Q: The target is an acyltransferase from Bacillota: MRKYVMYICGWIRLLKEVLWGLGKLKLQGIKYYLGKNVKIWIHDGGKVNLGVKTWLSDNCFLEVAGGKIVLGYNNFFNANCRITAMEQIEVGDNNLFGPNVVVVDHDHNYRDTDMLICKQGFQKEAVRIGSNCWICANVVITRGAQIEDGIVVAANSVVKGKLQQPGLYAGSPAKLVRREDK

The starting minibinder is: MSIEDLERYFGGTAQDAREFAQFMLWFVADDPPENEEERRRTEEMIRLAEEIIRLADLPDDDPEEARERRRQRLPYQYRAWQVFYRRYGKRN

This is the structural model for those sequences.
């Protein structure tokens, strides 16, 4: 059916991004999918590593400025996800990301009232997301967040700090709502 | 999970659900099962993905119809994730 169309379309888009990346985009195999209008922008010596079977749906945006984005094996990103790194964003394996998820490892400084915020620089702290997680729609994962394996983050949540116990988290900031045990 | 919990905690549109189902089909196409248990889980993932797509492709032109389609679809989405998690997310 459309299996070949998906592979061919994804390959053409991926080749374009590799050529524009000038060697700063590292791949680990050949099976990838990139939807329409996917952008991978690499600045200031940054790097992006994509593990095999990465799926980036329409309008996903990966940007790195001086830092690093590392995606492991078999990560699905639904439409309009944005990952922007200035330090490091690491994602393990077999994760499902809903639409409109934002992952950032930095914030503008804002405390100098004599200077425009856009000119004050950034606070940075690496983000780590483990394996086998489901990050639902419209979640924001902020600077310094650490999400351990097997965690589900409910739609419209904001992740700050560390989520360690497997289970369902919700809210802003996201907190454990239900353990995943029996 | 109750349907009310699913509606509360799991968002996304019909198109988002369809995309997830397409990913599931794309992923399993090149991952043959190694034993009977994996075969059953793969077949269930395929059935769930196909049902998600069917429901996502139904007309939903008014808000009440759209909500009803979403309520029908969410349990399949959650089950698909559970099967995916057991197949690929097990610790050992």
């Amino acid at each position: 059916m459309r299996k070949y169309v998906m592979y061919i379309c994804g390959w053409i888009r991926l080749l374009k991004e590799v050529l524009w990346g000038l060697g700063k985009l590292k791949l680990q195999g050949i099976k990838y999918y990139l939807g329409k209008n996917v952008k991978i922008w690499i600045h200031d010596g940054g790097k992006v590593n994509l593990g095999v079977k990465t799926w980036l749906s329409d309008n996903c945006f990966l940007e790195v400025a001086g830092g690093k984005i590392v995606l492991g094996y078999n990560n699905f990103f639904n439409a309009n996800c944005r990952i922007t790194a200035m330090e490091q964003i690491e994602v393990g394996d077999n994760n499902l990301f809903g639409p409109n998820v934002v992952v950032v490892d930095h914030d503008h400084n804002y405390r100098d009232t004599d200077m425009l915020i856009c000119k004050q620089g950034f606070q940075k702290e690496a983000v780590r997301i483990g394996s086998n997680c489901w990050i639902c729609a419209n979640v924001v994962i902020t600077r310094g967040a650490q999400i351990e394996d097997g965690i589900v983050v409910a739609a419209n949540s904001v992740v700050k700090g560390k989520l360690q116990q497997p289970g369902l988290y919700a809210g802003s900031p996201a907190k454990l709502v239900r353990r995943e045990d029996k | 999970m109750s349907i009310e919990d699913l509606e509360r905690y799991f968002g996304g549109t019909a198109q988002d659900a369809r995309e997830f189902a397409q990913f599931m089909l794309w992923f399993v196409a090149d991952d043959p099962p190694e034993n009977e248990e994996e075969r059953r889980r793969t077949e269930e993932m395929i059935r769930l993905a196909e049902e998600i797509i069917r429901l996502a492709d139904l007309p939903d032109d008014d808000p009440e119809e759209a909500r009803e389609r979403r309520r029908q679809r969410l349990p399949y989405q959650y089950r698909a994730w559970q099967v995916f998690y057991r197949r690929y997310g097990k610790r050992n």

Where do they meet?

A: Binder helix 2 lies across the target's Tyr7, Lys31, Trp55 and Phe76, while helices 1 and 4 cover a patch around its Trp134 and Val152, near Arg178 and Glu180. All structures and outcomes here are computed, not measured.

Q: What does F23I+W26L+W81L do to the binder?

A: In helix 2, Phe23 touches target Trp55 and Phe76, and Trp26 nestles among target residues including Tyr7, Tyr33 and Trp55. In helix 4, Trp81 covers target Leu96, Trp134 and Val152. The variant comes out far behind in the prediction, with no reliable placement. Smaller aliphatic side chains probably cannot fill these spaces, though no single mutation can be blamed.

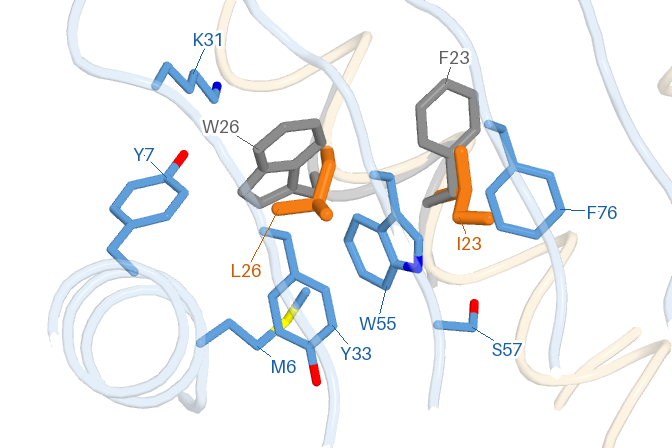
W26L and F23I overlaid on the starting pose near target Tyr7, Trp55 and Phe76, with old side chains gray, new ones orange and target residues blue. The close-ups each come from a single predicted structure, whose polar contacts are dashed; the text goes by what most predictions agree on, which may be fewer bonds.

Q: And M1Q+W81M?

A: The binder's terminal Met1 grazes target Leu168 and Arg178, and Trp81 covers that hydrophobic patch. This one comes out level, so the start remains the parent. Gln1 hydrogen-bonds to target Arg178, and Met81 keeps target Leu96 and Trp134, perhaps enough to stand in for the ring.

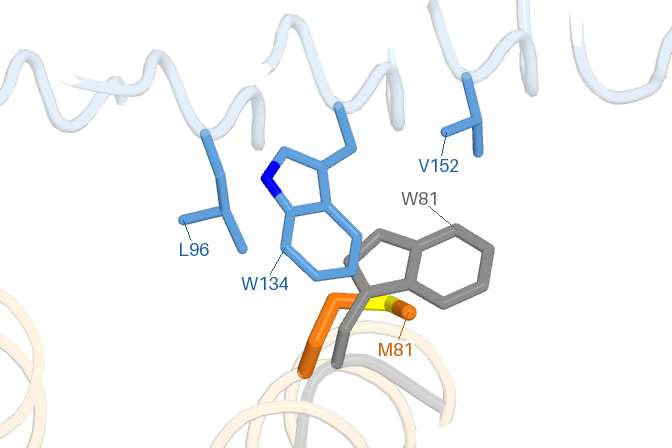
W81M beside target Leu96, Trp134 and Val152.

Q: What about G12K+F20Y+F84L?

A: Loop residue Gly12 skims target Pro99, Phe20 in helix 2 rests on target Phe76 and Leu96, and Phe84 in helix 4 brushes target Asn94 and Leu96. The prediction puts it far behind. Tyr20 keeps both partners, Leu84 meets target Leu96 and Lys12 makes only glancing contacts, which leaves the drop unexplained.

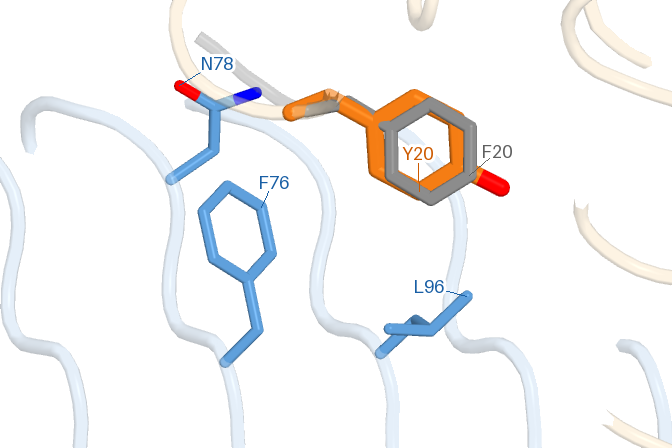
F20Y with target Phe76, Asn78 and Leu96.

Q: How does D5E+Y85R fare?

A: Asp5 in helix 1 forms a salt bridge with target Arg178, and Tyr85 in helix 4 leans on target Asn132. The variant comes out ahead in the prediction and becomes the parent. Both contacts persist, and Arg85 adds a salt bridge to target Glu180. That charge pairing may help, as may the longer reach of binder Glu5.

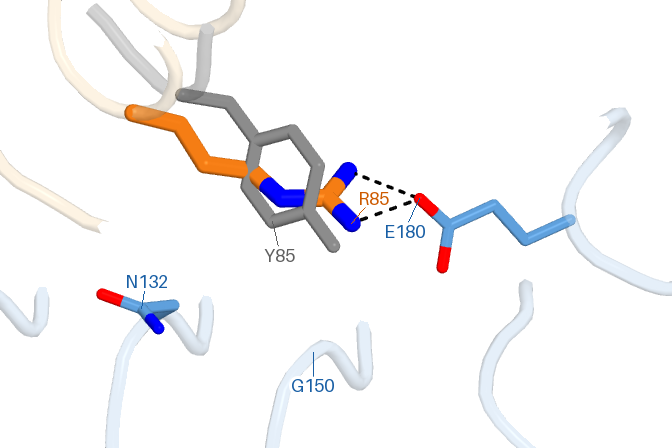
Y85R near target Asn132 and Glu180.

Q: What happens with F23I+R85Y+G89T?

A: Phe23 sits against target Trp55 and Phe76, Arg85 pairs with target Glu180, and loop residue Gly89 grazes target Asn94 and Asn132. This comes out far behind the parent, without a dependable pose. Losing the ring at binder position 23 is again a suspect, but the lost charge or added loop bulk could contribute.

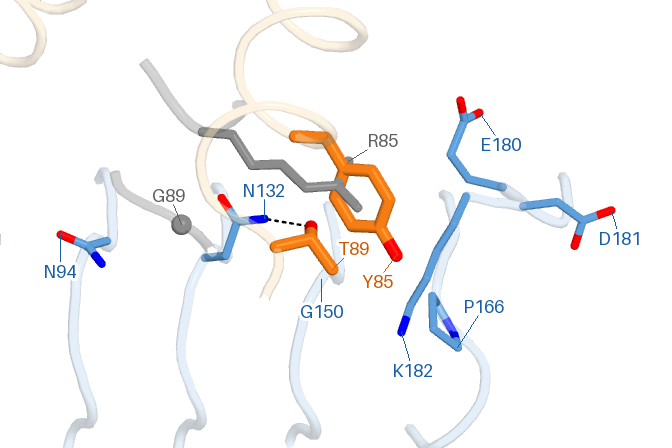
R85Y and G89T near target Asn94, Asn132 and Glu180.

Q: And Y9H+F20L+F23T?

A: Tyr9 in helix 1 lies on target Ala154, Leu168 and Ala170, with a backbone hydrogen bond to Ala155. Binder Phe20 and Phe23 share target Phe76. The variant lands far behind in the prediction, and its placement is uncertain. Shrinking these aromatics together probably removes too much hydrophobic surface.

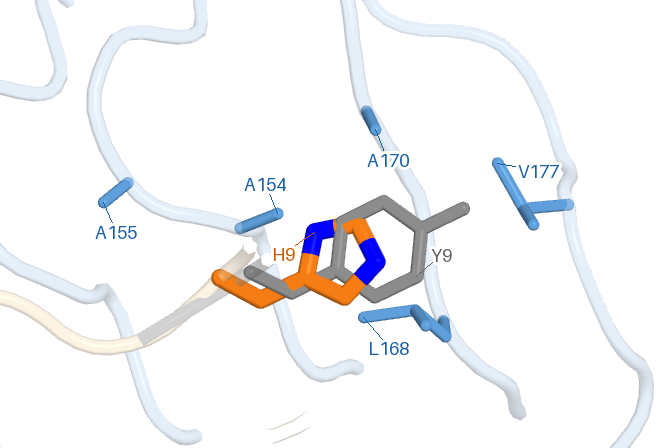
Y9H beside target Ala154, Ala155 and Leu168.

Q: What does E19R+F20Y do?

A: Glu19 in helix 2 hydrogen-bonds to target Trp55 and Ser57, while Phe20 contacts target Phe76 and Leu96. The pair comes out ahead and is carried forward. Arg19 gives up those bonds and rests on target Asn78, Tyr20 keeps its partners, and binder Phe23 and Met24 now reach target Leu96. The helix may settle more snugly, though neither mutation is tested alone.

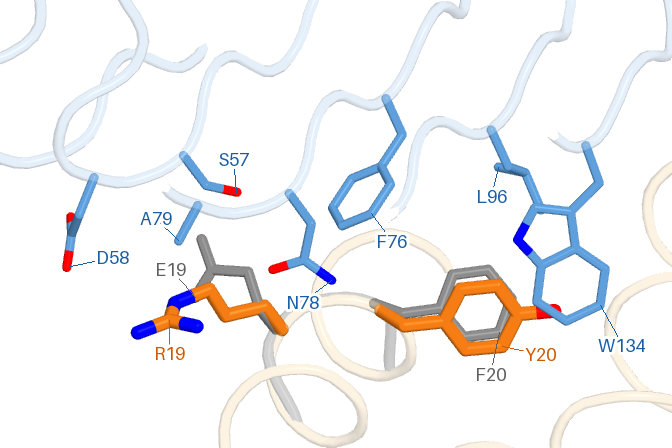
E19R and F20Y among target Ser57, Phe76, Asn78 and Leu96.

Q: How about E5K+D30N?

A: Glu5 pairs with target Arg178, and loop residue Asp30 with target Lys31. In the prediction this falls behind. Both salt bridges go: Asn30 hydrogen-bonds to target Lys31 and Lys53 through backbone atoms, and Lys5 puts a positive charge beside target Arg178, where repulsion is a likely cost.

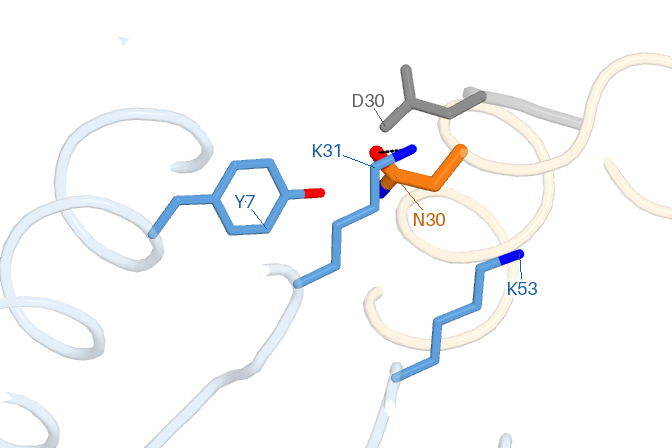
D30N with target Tyr7, Lys31 and Lys53.

Q: And M1I+F27Y?

A: Met1 skims target Leu168 and Arg178, and Phe27 in helix 2 lies against target Lys53 and Asn74. The result is about even, and the parent stays. Ile1 has no lasting contact and Tyr27 only brushes the same target pair, suggesting neither position bears much load.

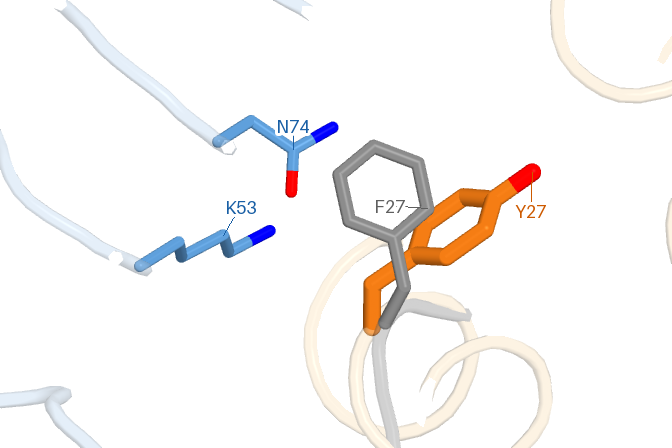
F27Y beside target Lys53 and Asn74.

Q: What of D30N+G89A?

A: Asp30 bridges to target Lys31, and Gly89 lightly touches target Asn94 and Asn132. It comes out level and is not kept. Asn30 hydrogen-bonds to target Tyr7 and Lys53, perhaps offsetting the lost bridge, while binder Ala89 stays peripheral.

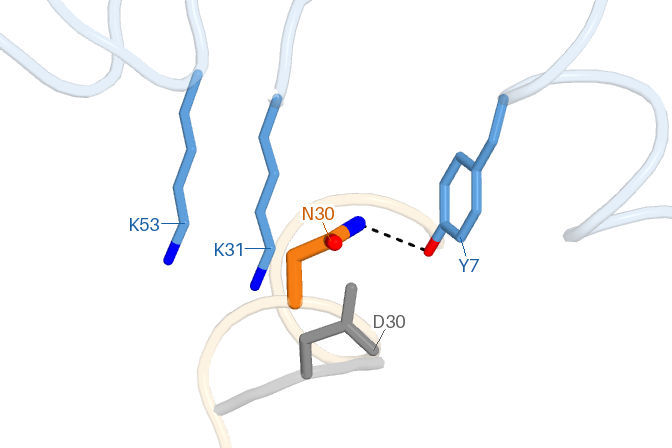
D30N near target Tyr7, Lys31 and Lys53.

Q: How does R85K+G89A compare?

A: Arg85 holds the salt bridge to target Glu180, with binder Gly89 at the rim. The prediction is roughly a tie, leaving the parent in place. Lys85 rests on target Asn132 without the bridge, so that pairing seems dispensable here.

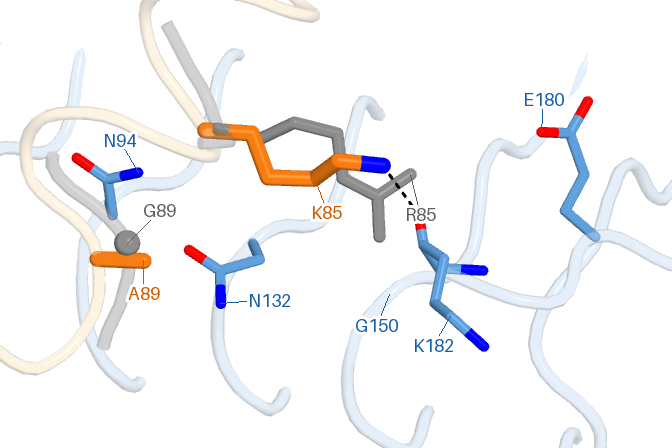
R85K and G89A with target Asn94, Asn132 and Glu180.

Q: What about Y9F+F10L+F27L?

A: Tyr9 lies by target Ala154 and Leu168, its neighbor Phe10 covers target Trp134, Cys136 and Val152, and Phe27 meets target Lys53 and Asn74. This variant comes out ahead in the prediction and is the new parent. Phe9 keeps the backbone bond to target Ala155, Leu10 touches only target Trp134, and Leu27 retains both partners. Binder Phe23 gains target Asn74 and Asn75, and Arg19 gains target Phe76, so trimming the flanks may let helix 2 seat more closely.

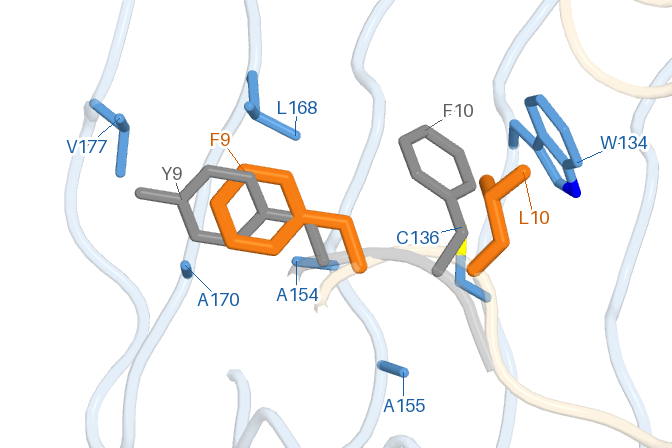
Y9F and F10L by target Trp134, Ala154 and Leu168.

Q: And D30N+K90Q?

A: Asp30 pairs with target Lys31, and loop residue Lys90 has a backbone hydrogen bond to target Asn132. The variant draws level, so the parent stands. Asn30 still touches target Lys31 and Gln90 keeps the bond, suggesting neither charge is essential.

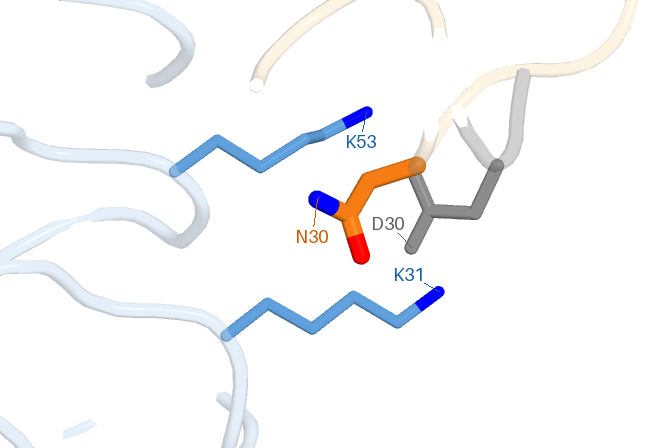
D30N beside target Lys31 and Lys53.

Q: What does R18M+A29V+F84I give?

A: In helix 2, Arg18 sits near the like-charged target Arg2, and Ala29 has no stable partner. Phe84 now rests on target Asn94 and Leu96. This comes out behind the parent. Val29 just grazes target Lys31, while binder Met18 and Ile84 make no lasting contact. Losing the ring's packing may outweigh any relief from repulsion.

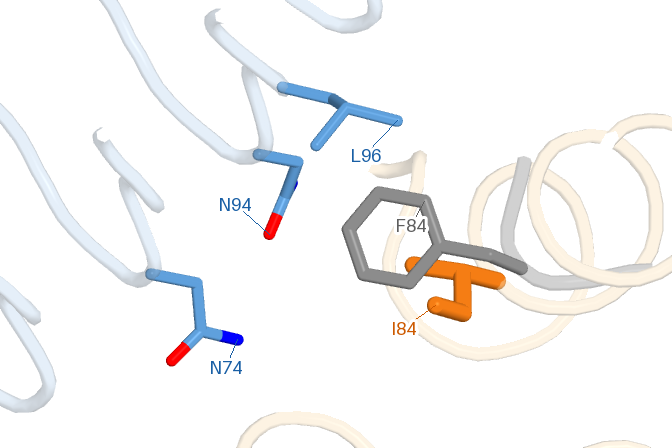
F84I near target Asn74, Asn94 and Leu96.

Q: And E5A+D16P+Y88H?

A: Glu5 bridges to target Arg178, Asp16 in helix 2 meets target Asn78 and Pro99, and Tyr88 in helix 4 lies on target Asn94. The prediction places it behind. Binder Pro16 and His88 keep their backbone hydrogen bonds but pack less, and Ala5 loses the bridge. Any of these could contribute.

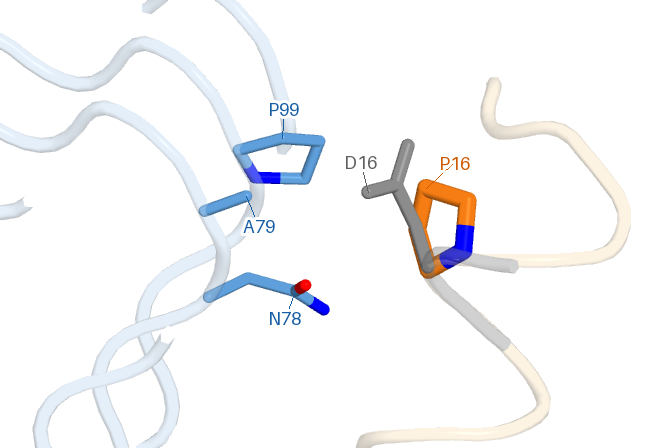
D16P with target Asn78, Ala79 and Pro99.

Q: Which design is best overall?

A: The one carrying D5E+Y9F+F10L+E19R+F20Y+F27L+Y85R, which comes out far ahead of the start, with a confidently predicted interface: MSIEELERFLGGTAQDARRYAQFMLWLVADDPPENEEERRRTEEMIRLAEEIIRLADLPDDDPEEARERRRQRLPYQYRAWQVFRRRYGKRN

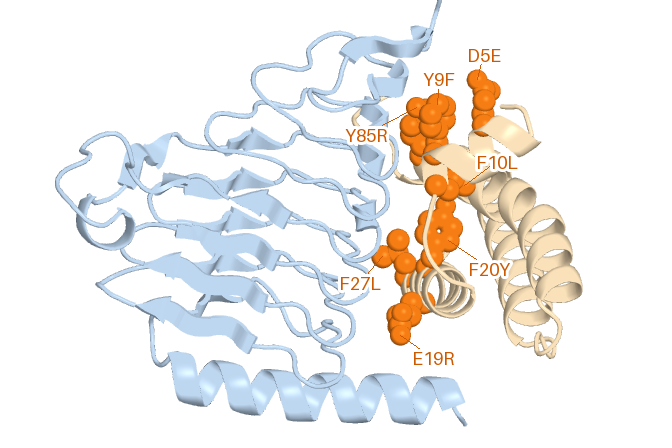
The final complex, with the target pale blue, the binder pale orange and side chains that differ from the start as orange spheres.

Q: What does this target want from a binder?

A: The predictions favor an aromatic face on helix 2: Tyr20 and Phe23 over target Phe76 and Leu96, and Trp26 by target Tyr7 and Trp55. Alongside come Phe9 on target Leu168, Phe84 on target Leu96, and tryptophan or perhaps methionine at binder position 81 against target Trp134. They also favor an acid at position 5 facing target Arg178. On the binder, leucine suffices at 10 and 27, arginine suits 19, either arginine or lysine serves at 85, and positions 1, 30 and 90 tolerate change.

Since the mutations come in groups, the cautions are inferences: avoid shrinking binder Phe23 or Phe84, stripping several central aromatics at once, or making position 5 neutral or positive.